Mutations in a minibinder against a polymer-forming cytoskeletal protein

The target was a polymer-forming cytoskeletal protein from Pseudomonadota.

Target sequence: MSFEKVTSAEWQKFVTRRAQDLPDQTVAEALARFRLVPGGPQDETIDASIHHGNLTIDGDVAPPSWVTAVDGDLDVTGKVSTKIEGGDGHVTLVVFGNLTCGSIDHDWASIIFVTGNVIVRDWVFASREDSALVIGGDFKTPIFIGADIWVSVGGAVEMEYGYGYAVNFASFADAYGAPQIHPRHGWRQLVLKLGFGQGRIRDEEQLLEVLEERLRITGSLLRSA

Starting binder: GRYYPVFLREFFSDLKKVEKYKEEVVAAVEKAGYYPLASIIEFNYKGKIYYYVKLRIKPKPKQ

This is the structural model for those sequences.
Amino acid sequence: MSFEKVTSAEWQKFVTRRAQDLPDQTVAEALARFRLVPGGPQDETIDASIHHGNLTIDGDVAPPSWVTAVDGDLDVTGKVSTKIEGGDGHVTLVVFGNLTCGSIDHDWASIIFVTGNVIVRDWVFASREDSALVIGGDFKTPIFIGADIWVSVGGAVEMEYGYGYAVNFASFADAYGAPQIHPRHGWRQLVLKLGFGQGRIRDEEQLLEVLEERLRITGSLLRSA
Amino acid sequence: GRYYPVFLREFFSDLKKVEKYKEEVVAAVEKAGYYPLASIIEFNYKGKIYYYVKLRIKPKPKQ
């Protein structure tokens, strides 16, 4: 993994410069409004890493630092997870390019910001609160399960199955969006798609608990993975 | 209206400093014409405890 540690000053300079170079100023304004140039601890150096150029990972990945950037496209055959060793969410991943991956496992109060498109092959799972997924381009995923997650998509959304709730807004000003996430199939079809018997999952809380356990044991939300 | 989040990523290791920061944020939000909901959240990162302000805001009705 070729991420290079950087100082807080280097991080802030990098993100500021990259935001200025973005062709879409709406995306640049979103980056600034999400405070993805974090102040870090007021009395400590932030833990920050950058990868320059396109990055392809065969397998799973988690951000190596509190704030992590890829200055290019990120292509992951497996799972992108904001669950990190020794931490409890609160990490930030910024991709200045497109993100393509097998799945996303998104942790408490964590942020994934992608300036381009996000194409997920299998599923997005955000079972813990206060997370954000901010996408400058198109968002495609077969399955989306989210709880109290902030989702912003600048382009089109393509989703087969979805459940949970997400807040999506077209702008970071005072827009407080009607959801822009429109799954083709609802709760009952989602439960069957996930391999549960008819009537076995009674409510959302139980579904999230069962899926958290399945993910912990097998690494996937899909039964036959 | 309803409350929506403002993602503040100023993380502090000193509780007194984040308490002061929360006071400053609440005052700024009020001045801007919003009702704030602010609390201090504690979390662990690589064995150290940090704090930040979890903020949600709601526009005030026009007078």

All structures were modeled, and the binding outcomes are predictions drawn from them, not measurements.

The first design carried R9K+R56K. Binder loop residue Arg9 had hydrogen-bonded to the backbone of target His90 and Ala109 and touched Pro38 and Ile111, while binder Arg56 paired with target Asp130 and Asp148. The design was predicted to fall far short of the starting binder. The lysines lost the His90, Pro38 and Asp130 contacts, perhaps because an amine bridges fewer partners than arginine's guanidinium group.

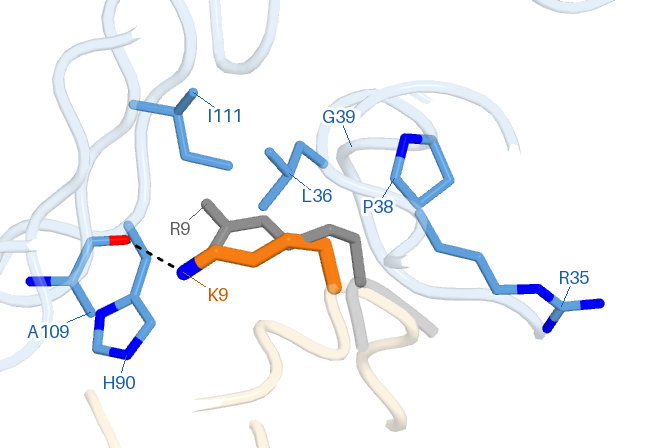
R9K near target His90, Ala109 and Ile111, with the old side chain gray, the new one orange and target residues blue. Here and below, any dashes link polar atoms that lie close in one sampled model; the description keeps to bonds found in a majority of the models.

Next came Y34W+K46Q. Binder Tyr34 had no steady target contact, and loop residue Lys46 paired with target Asp47, near Lys5. Predicted affinity stood level with that of the starting binder. Trp34 made no steady contact either, and Gln46 kept a backbone bond to target Gly86. Losing a salt bridge may have been offset by relieving repulsion from Lys5.

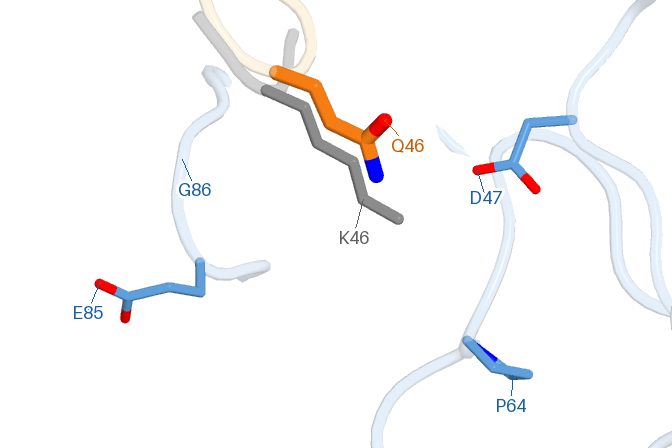
K46Q with target Asp47 and Gly86.

In L8E+F43W, binder Leu8 had rested against target Arg35, and Phe43, on the first strand, against target Trp66, His90 and Trp108. With these mutations, the binder was predicted to be weaker. Glu8 gained a salt bridge to Arg35, but Trp43 lost Trp108, and binder Arg9 lost His90 and Ile111. The larger ring may have fitted poorly.

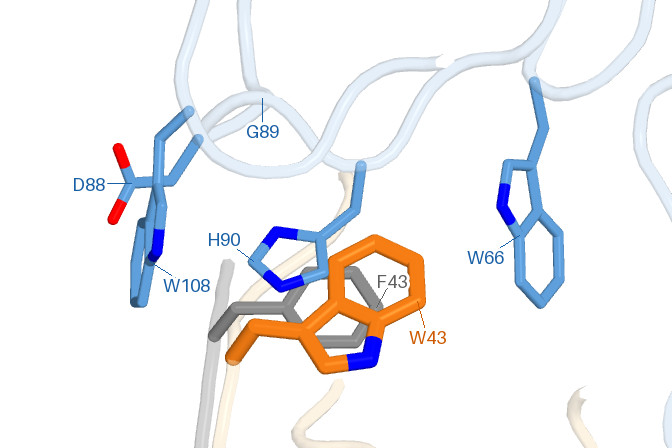
F43W with target Trp66, His90 and Trp108.

P36Y+K54R replaced binder Pro36, which had no steady contact, and Lys54, which paired with target Asp130 from the second strand. The design was predicted to outperform the starting binder and became the best design so far, with both mutations carried forward. Arg54 reached target Asp148 as well as Asp130, plausibly through its broader charged group. Tyr36 made no steady contact, although it could have affected the fold.

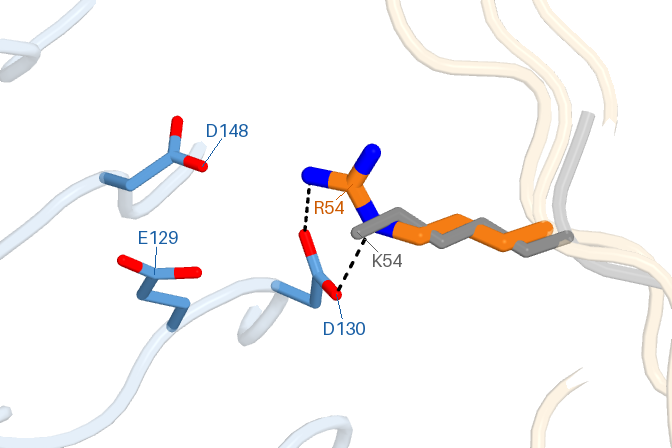
K54R with target Asp130 and Asp148.

R9L+F11Y altered binder Arg9, bonded to the target backbone, and Phe11, which lay against target Trp66. Modeled affinity fell far below that of the best design so far. Tyr11 kept Trp66 and added a backbone bond to target Gly40. Leu9 touched target Phe34, Arg35 and Ile111, but its side chain could donate no hydrogen bonds, a likely cost.

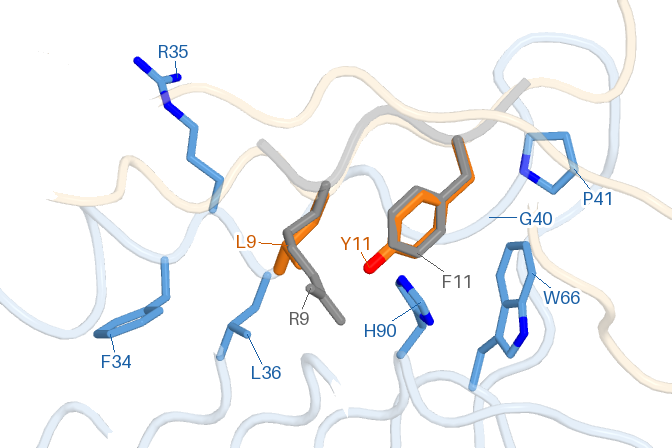
R9L+F11Y with target Phe34, Arg35, Gly40 and Trp66.

R9Q+E10K changed binder Arg9 again, along with Glu10, which paired with target Arg35. The resulting binder was expected to be much weaker. Gln9 touched target Leu36 and Ile111 without bonding to His90 or Ala109, and Lys10 only grazed target Val37. A shorter, neutral donor apparently could not replace arginine, though the salt bridge was lost too.

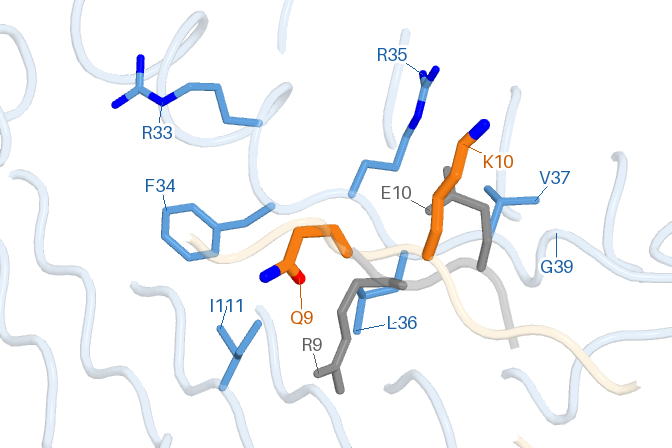
R9Q+E10K with target Arg35, Leu36, Val37 and Ile111.

F43I+R56T replaced binder Phe43, in the target's aromatic cluster, and Arg56, beside target Asp130 and Asp148. In the model, it underperformed the best design so far. Ile43 missed target Trp108, Thr56 had no steady contact, and binder Arg54 lost Asp148. Reduced packing and lost charge pairing could each have contributed.

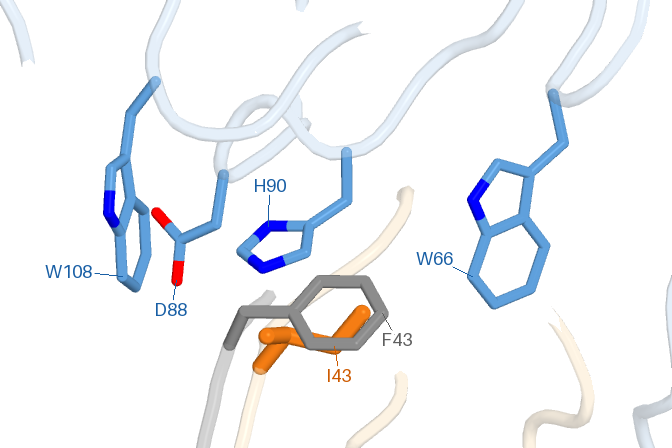
F43I with target Trp66, His90 and Trp108.

In P5D+F43L, binder Pro5 had leaned on target Trp150, and Phe43 on target Trp66, His90 and Trp108. Computed affinity dropped far below that of the best design so far. Leu43 lost Trp108, while Asp5 left Trp150 and sat near target Asp130 and Asp148. Repulsion from these acids probably compounded the poorer packing.

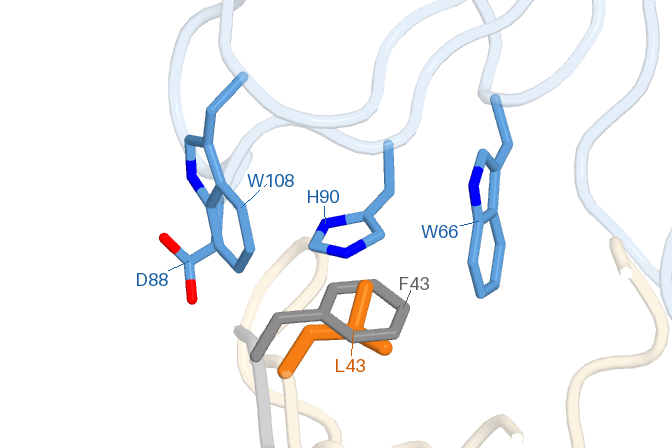
F43L with target Trp66, His90 and Trp108.

R9A+Y45F changed binder Arg9, with its bonds to the target backbone, and first-strand Tyr45, which hydrogen-bonded to target Asp47 and the Trp66 backbone. This binder was predicted to be much weaker. Ala9 only brushed target Phe34 and Ile111, and Phe45 stayed against target Trp66 and Ile84 without hydrogen bonds. Polar anchoring was lost at both sites, which probably explained the drop.

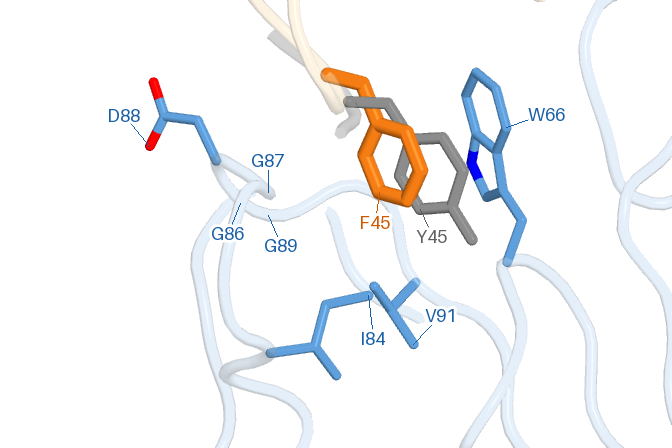
Y45F with target Trp66, Ile84 and Gly87.

In E10K+Y52R, binder Glu10 had paired with target Arg35, and second-strand Tyr52 had touched and hydrogen-bonded to target His90. The design was predicted to outperform the best design so far and replaced it, so both mutations were kept. Arg52 retained the His90 contacts and added a salt bridge to target Asp130, while Lys10 settled against target Gln42. Added positive charge likely suited this acidic surface. Lys10 was evidently tolerable here, pointing to R9Q as the likelier cause of the earlier drop.

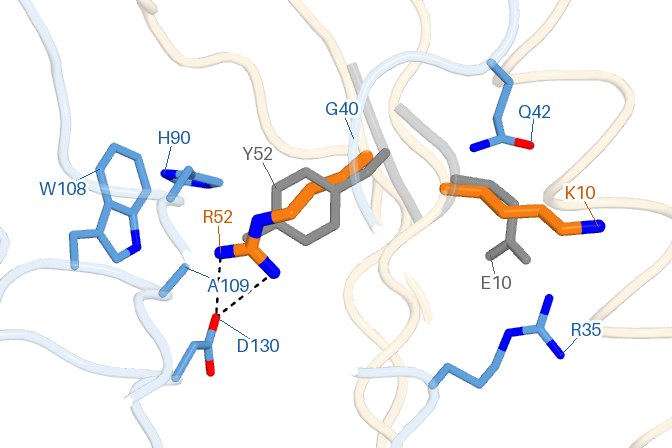
E10K+Y52R with target Arg35, Gln42, His90 and Asp130.

R9E+F43R replaced binder Arg9, now also bonded to target Thr92, and Phe43, which now also touched target Asp88. Predicted affinity stood far below that of the best design so far. The complex could not be modeled reliably, so no contacts were assigned. Plausibly, glutamate repelled the backbone carbonyls while arginine fitted the aromatic cluster poorly.

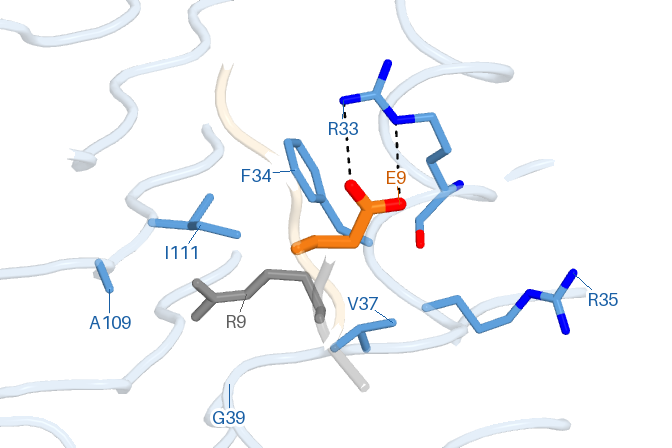
R9E with target Arg35, Ala109 and Ile111.

L8K+R56H changed binder Leu8, by then without steady contact, and Arg56, paired with target Asp130 and Asp148. With these mutations, the binder was expected to be weaker. Lys8 touched Asp130, but His56 made no steady contact. Histidine, shorter and mostly neutral, probably could not sustain the salt bridges.

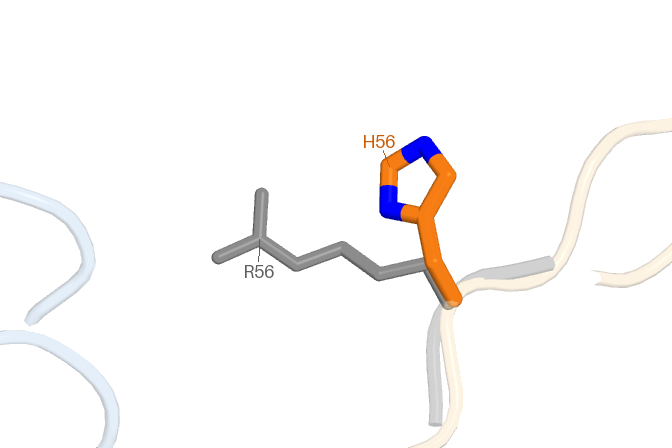
R56H, with the previous binder overlaid on the new pose and no target residue near enough to draw.

F43W+N44D altered binder Phe43, among the target aromatics, and Asn44, which touched target Gly87 and hydrogen-bonded to Asp88. The design was computed to underperform the best design so far. Trp43 kept Trp108 this time but lost Asp88, and Asp44 only skimmed the target's Gly86 to Asp88 loop. An acid beside Asp88 may have disrupted the backbone pairing.

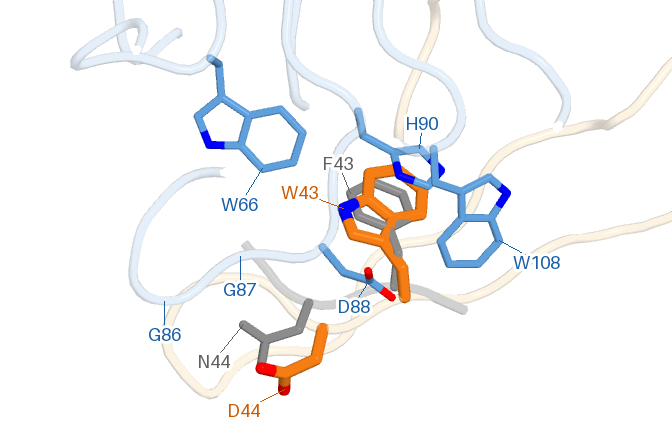
F43W+N44D with target Trp66, Asp88, His90 and Trp108.

In Y50R+R52L, binder Tyr50 had lain against target Pro41 and Trp66 and bonded to Glu44, while Arg52 engaged target His90 and Asp130. Modeled affinity fell far below that of the best design so far. Arg50 only grazed Pro41, and Leu52 touched His90 without any polar bond. The second strand had thus lost both packing and polar contacts, the probable cause.

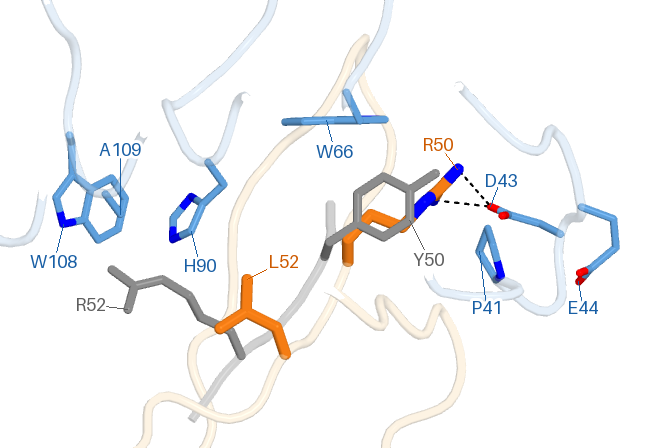
Y50R+R52L with target Pro41, Glu44, Trp66 and His90.

Y4V+K46Y replaced binder Tyr4, which touched target Trp150 and Tyr176, and Lys46, which sat near target Lys5 and bonded to Asp47 and Pro64. The binder was predicted to bind about as well as the best design so far, and neither mutation was kept. Val4 retained Trp150, and Tyr46 met target Ile84 and Gly86. The new packing may have offset the lost contacts.

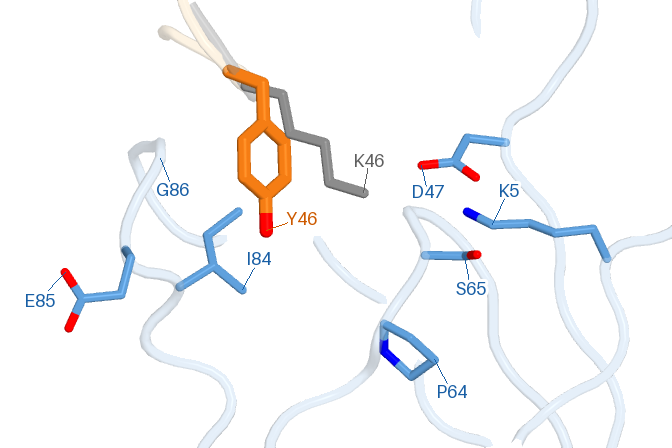
K46Y with target Asp47, Ile84 and Gly86.

In F7V+Y45Q, binder Phe7 had nestled against target Phe34, Ala132 and Trp150, and Tyr45 had engaged target Asp47, Trp66 and Ile84. The design was predicted to underperform the best design so far. Val7 made only glancing contacts, and Gln45 kept Trp66 and bonded to target Gly89 but lost Asp47 and Ile84. Both sites seemed to need a ring's bulk.

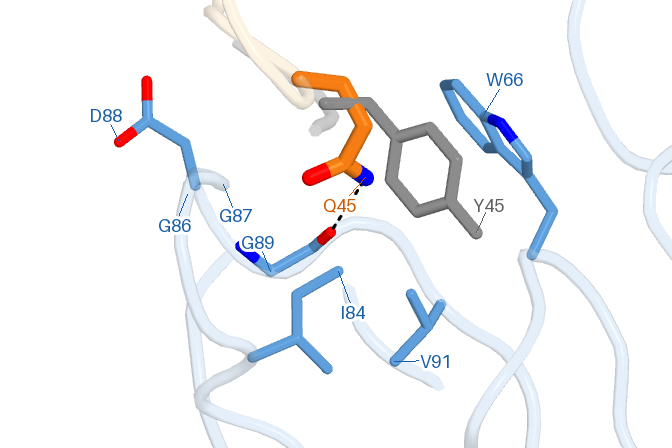
Y45Q with target Trp66, Ile84 and Gly89.

P5L+F11T changed binder Pro5, against target Trp150, and Phe11, which touched target Gly40, Trp66 and His90 and made backbone bonds to Gly40 and Gln42. Computed affinity stood below that of the best design so far. Leu5 shifted to target Asp130, and Thr11 kept only Trp66. Losing proline's rigidity and the ring's surface may have loosened the loop.

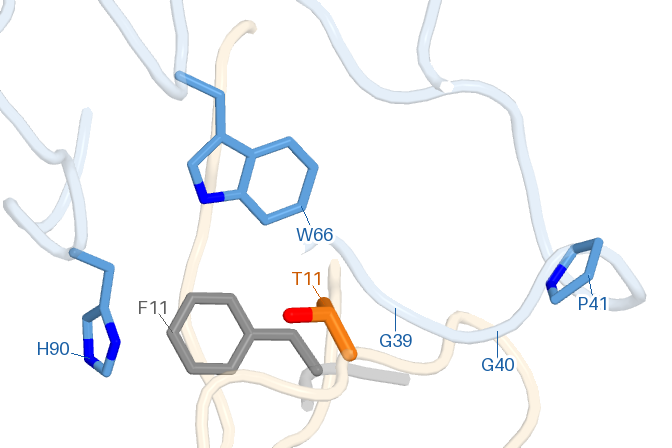
F11T with target Gly40, Trp66 and His90.

R9F+F11Y replaced binder Arg9, bonded to target His90, Thr92 and Ala109, and Phe11, beside target Trp66 and His90. This binder was expected to be weaker than the best design so far. Tyr11 kept most contacts and bonded to the Ala109 backbone. Phe9 lay against target Ile111, Ala132 and Trp150, while binder Tyr4 and Pro5 lost Trp150. The added packing apparently did not make up for arginine's hydrogen bonds.

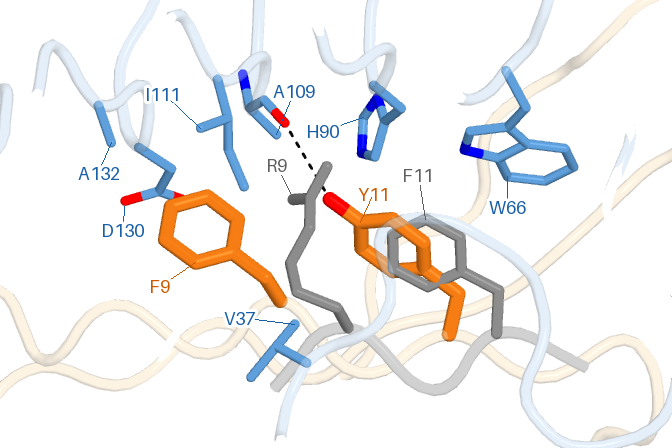
R9F+F11Y with target Trp66, His90, Ala109 and Ile111.

The best design overall carried E10K+P36Y+Y52R+K54R. It had a confidently modeled interface and was predicted to bind far better than the starting binder.

Final binder: GRYYPVFLRKFFSDLKKVEKYKEEVVAAVEKAGYYYLASIIEFNYKGKIYYRVRLRIKPKPKQ

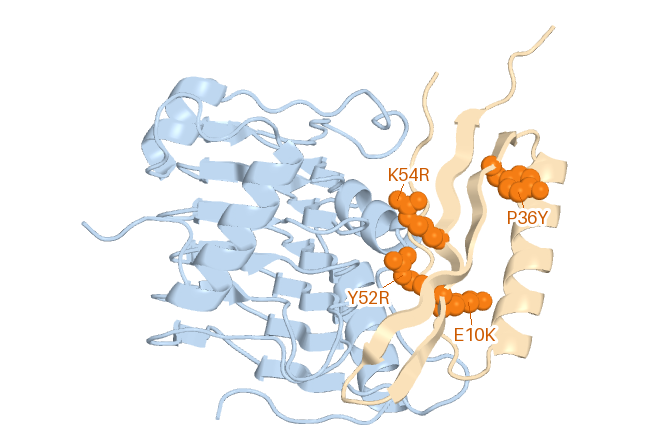
The final complex, with the target pale blue, the binder pale orange and the mutated side chains as orange spheres.

Because mutations came in pairs, individual contributions remained inferences. The predictions most consistently favored arginine at binder position 9, bonded to the backbone of target His90 and Ala109. They also favored binder arginines at 52, 54 and 56, facing the acidic patch of target Asp130 and Asp148.

Around target Trp66, they favored binder Phe11, Phe43, Tyr45 and Tyr50, with the tyrosines also bonding to target Asp47 and Glu44. Binder Pro5 and Phe7 suited target Trp150, and binder Asn44 suited the loop at target Asp88. Binder positions 4, 34 and 46 appeared tolerant. The predictions argued against replacing binder Arg9 or Phe43, shrinking the rings at 7, 11 and 45, or placing acids beside target Asp88, Asp130 and Asp148.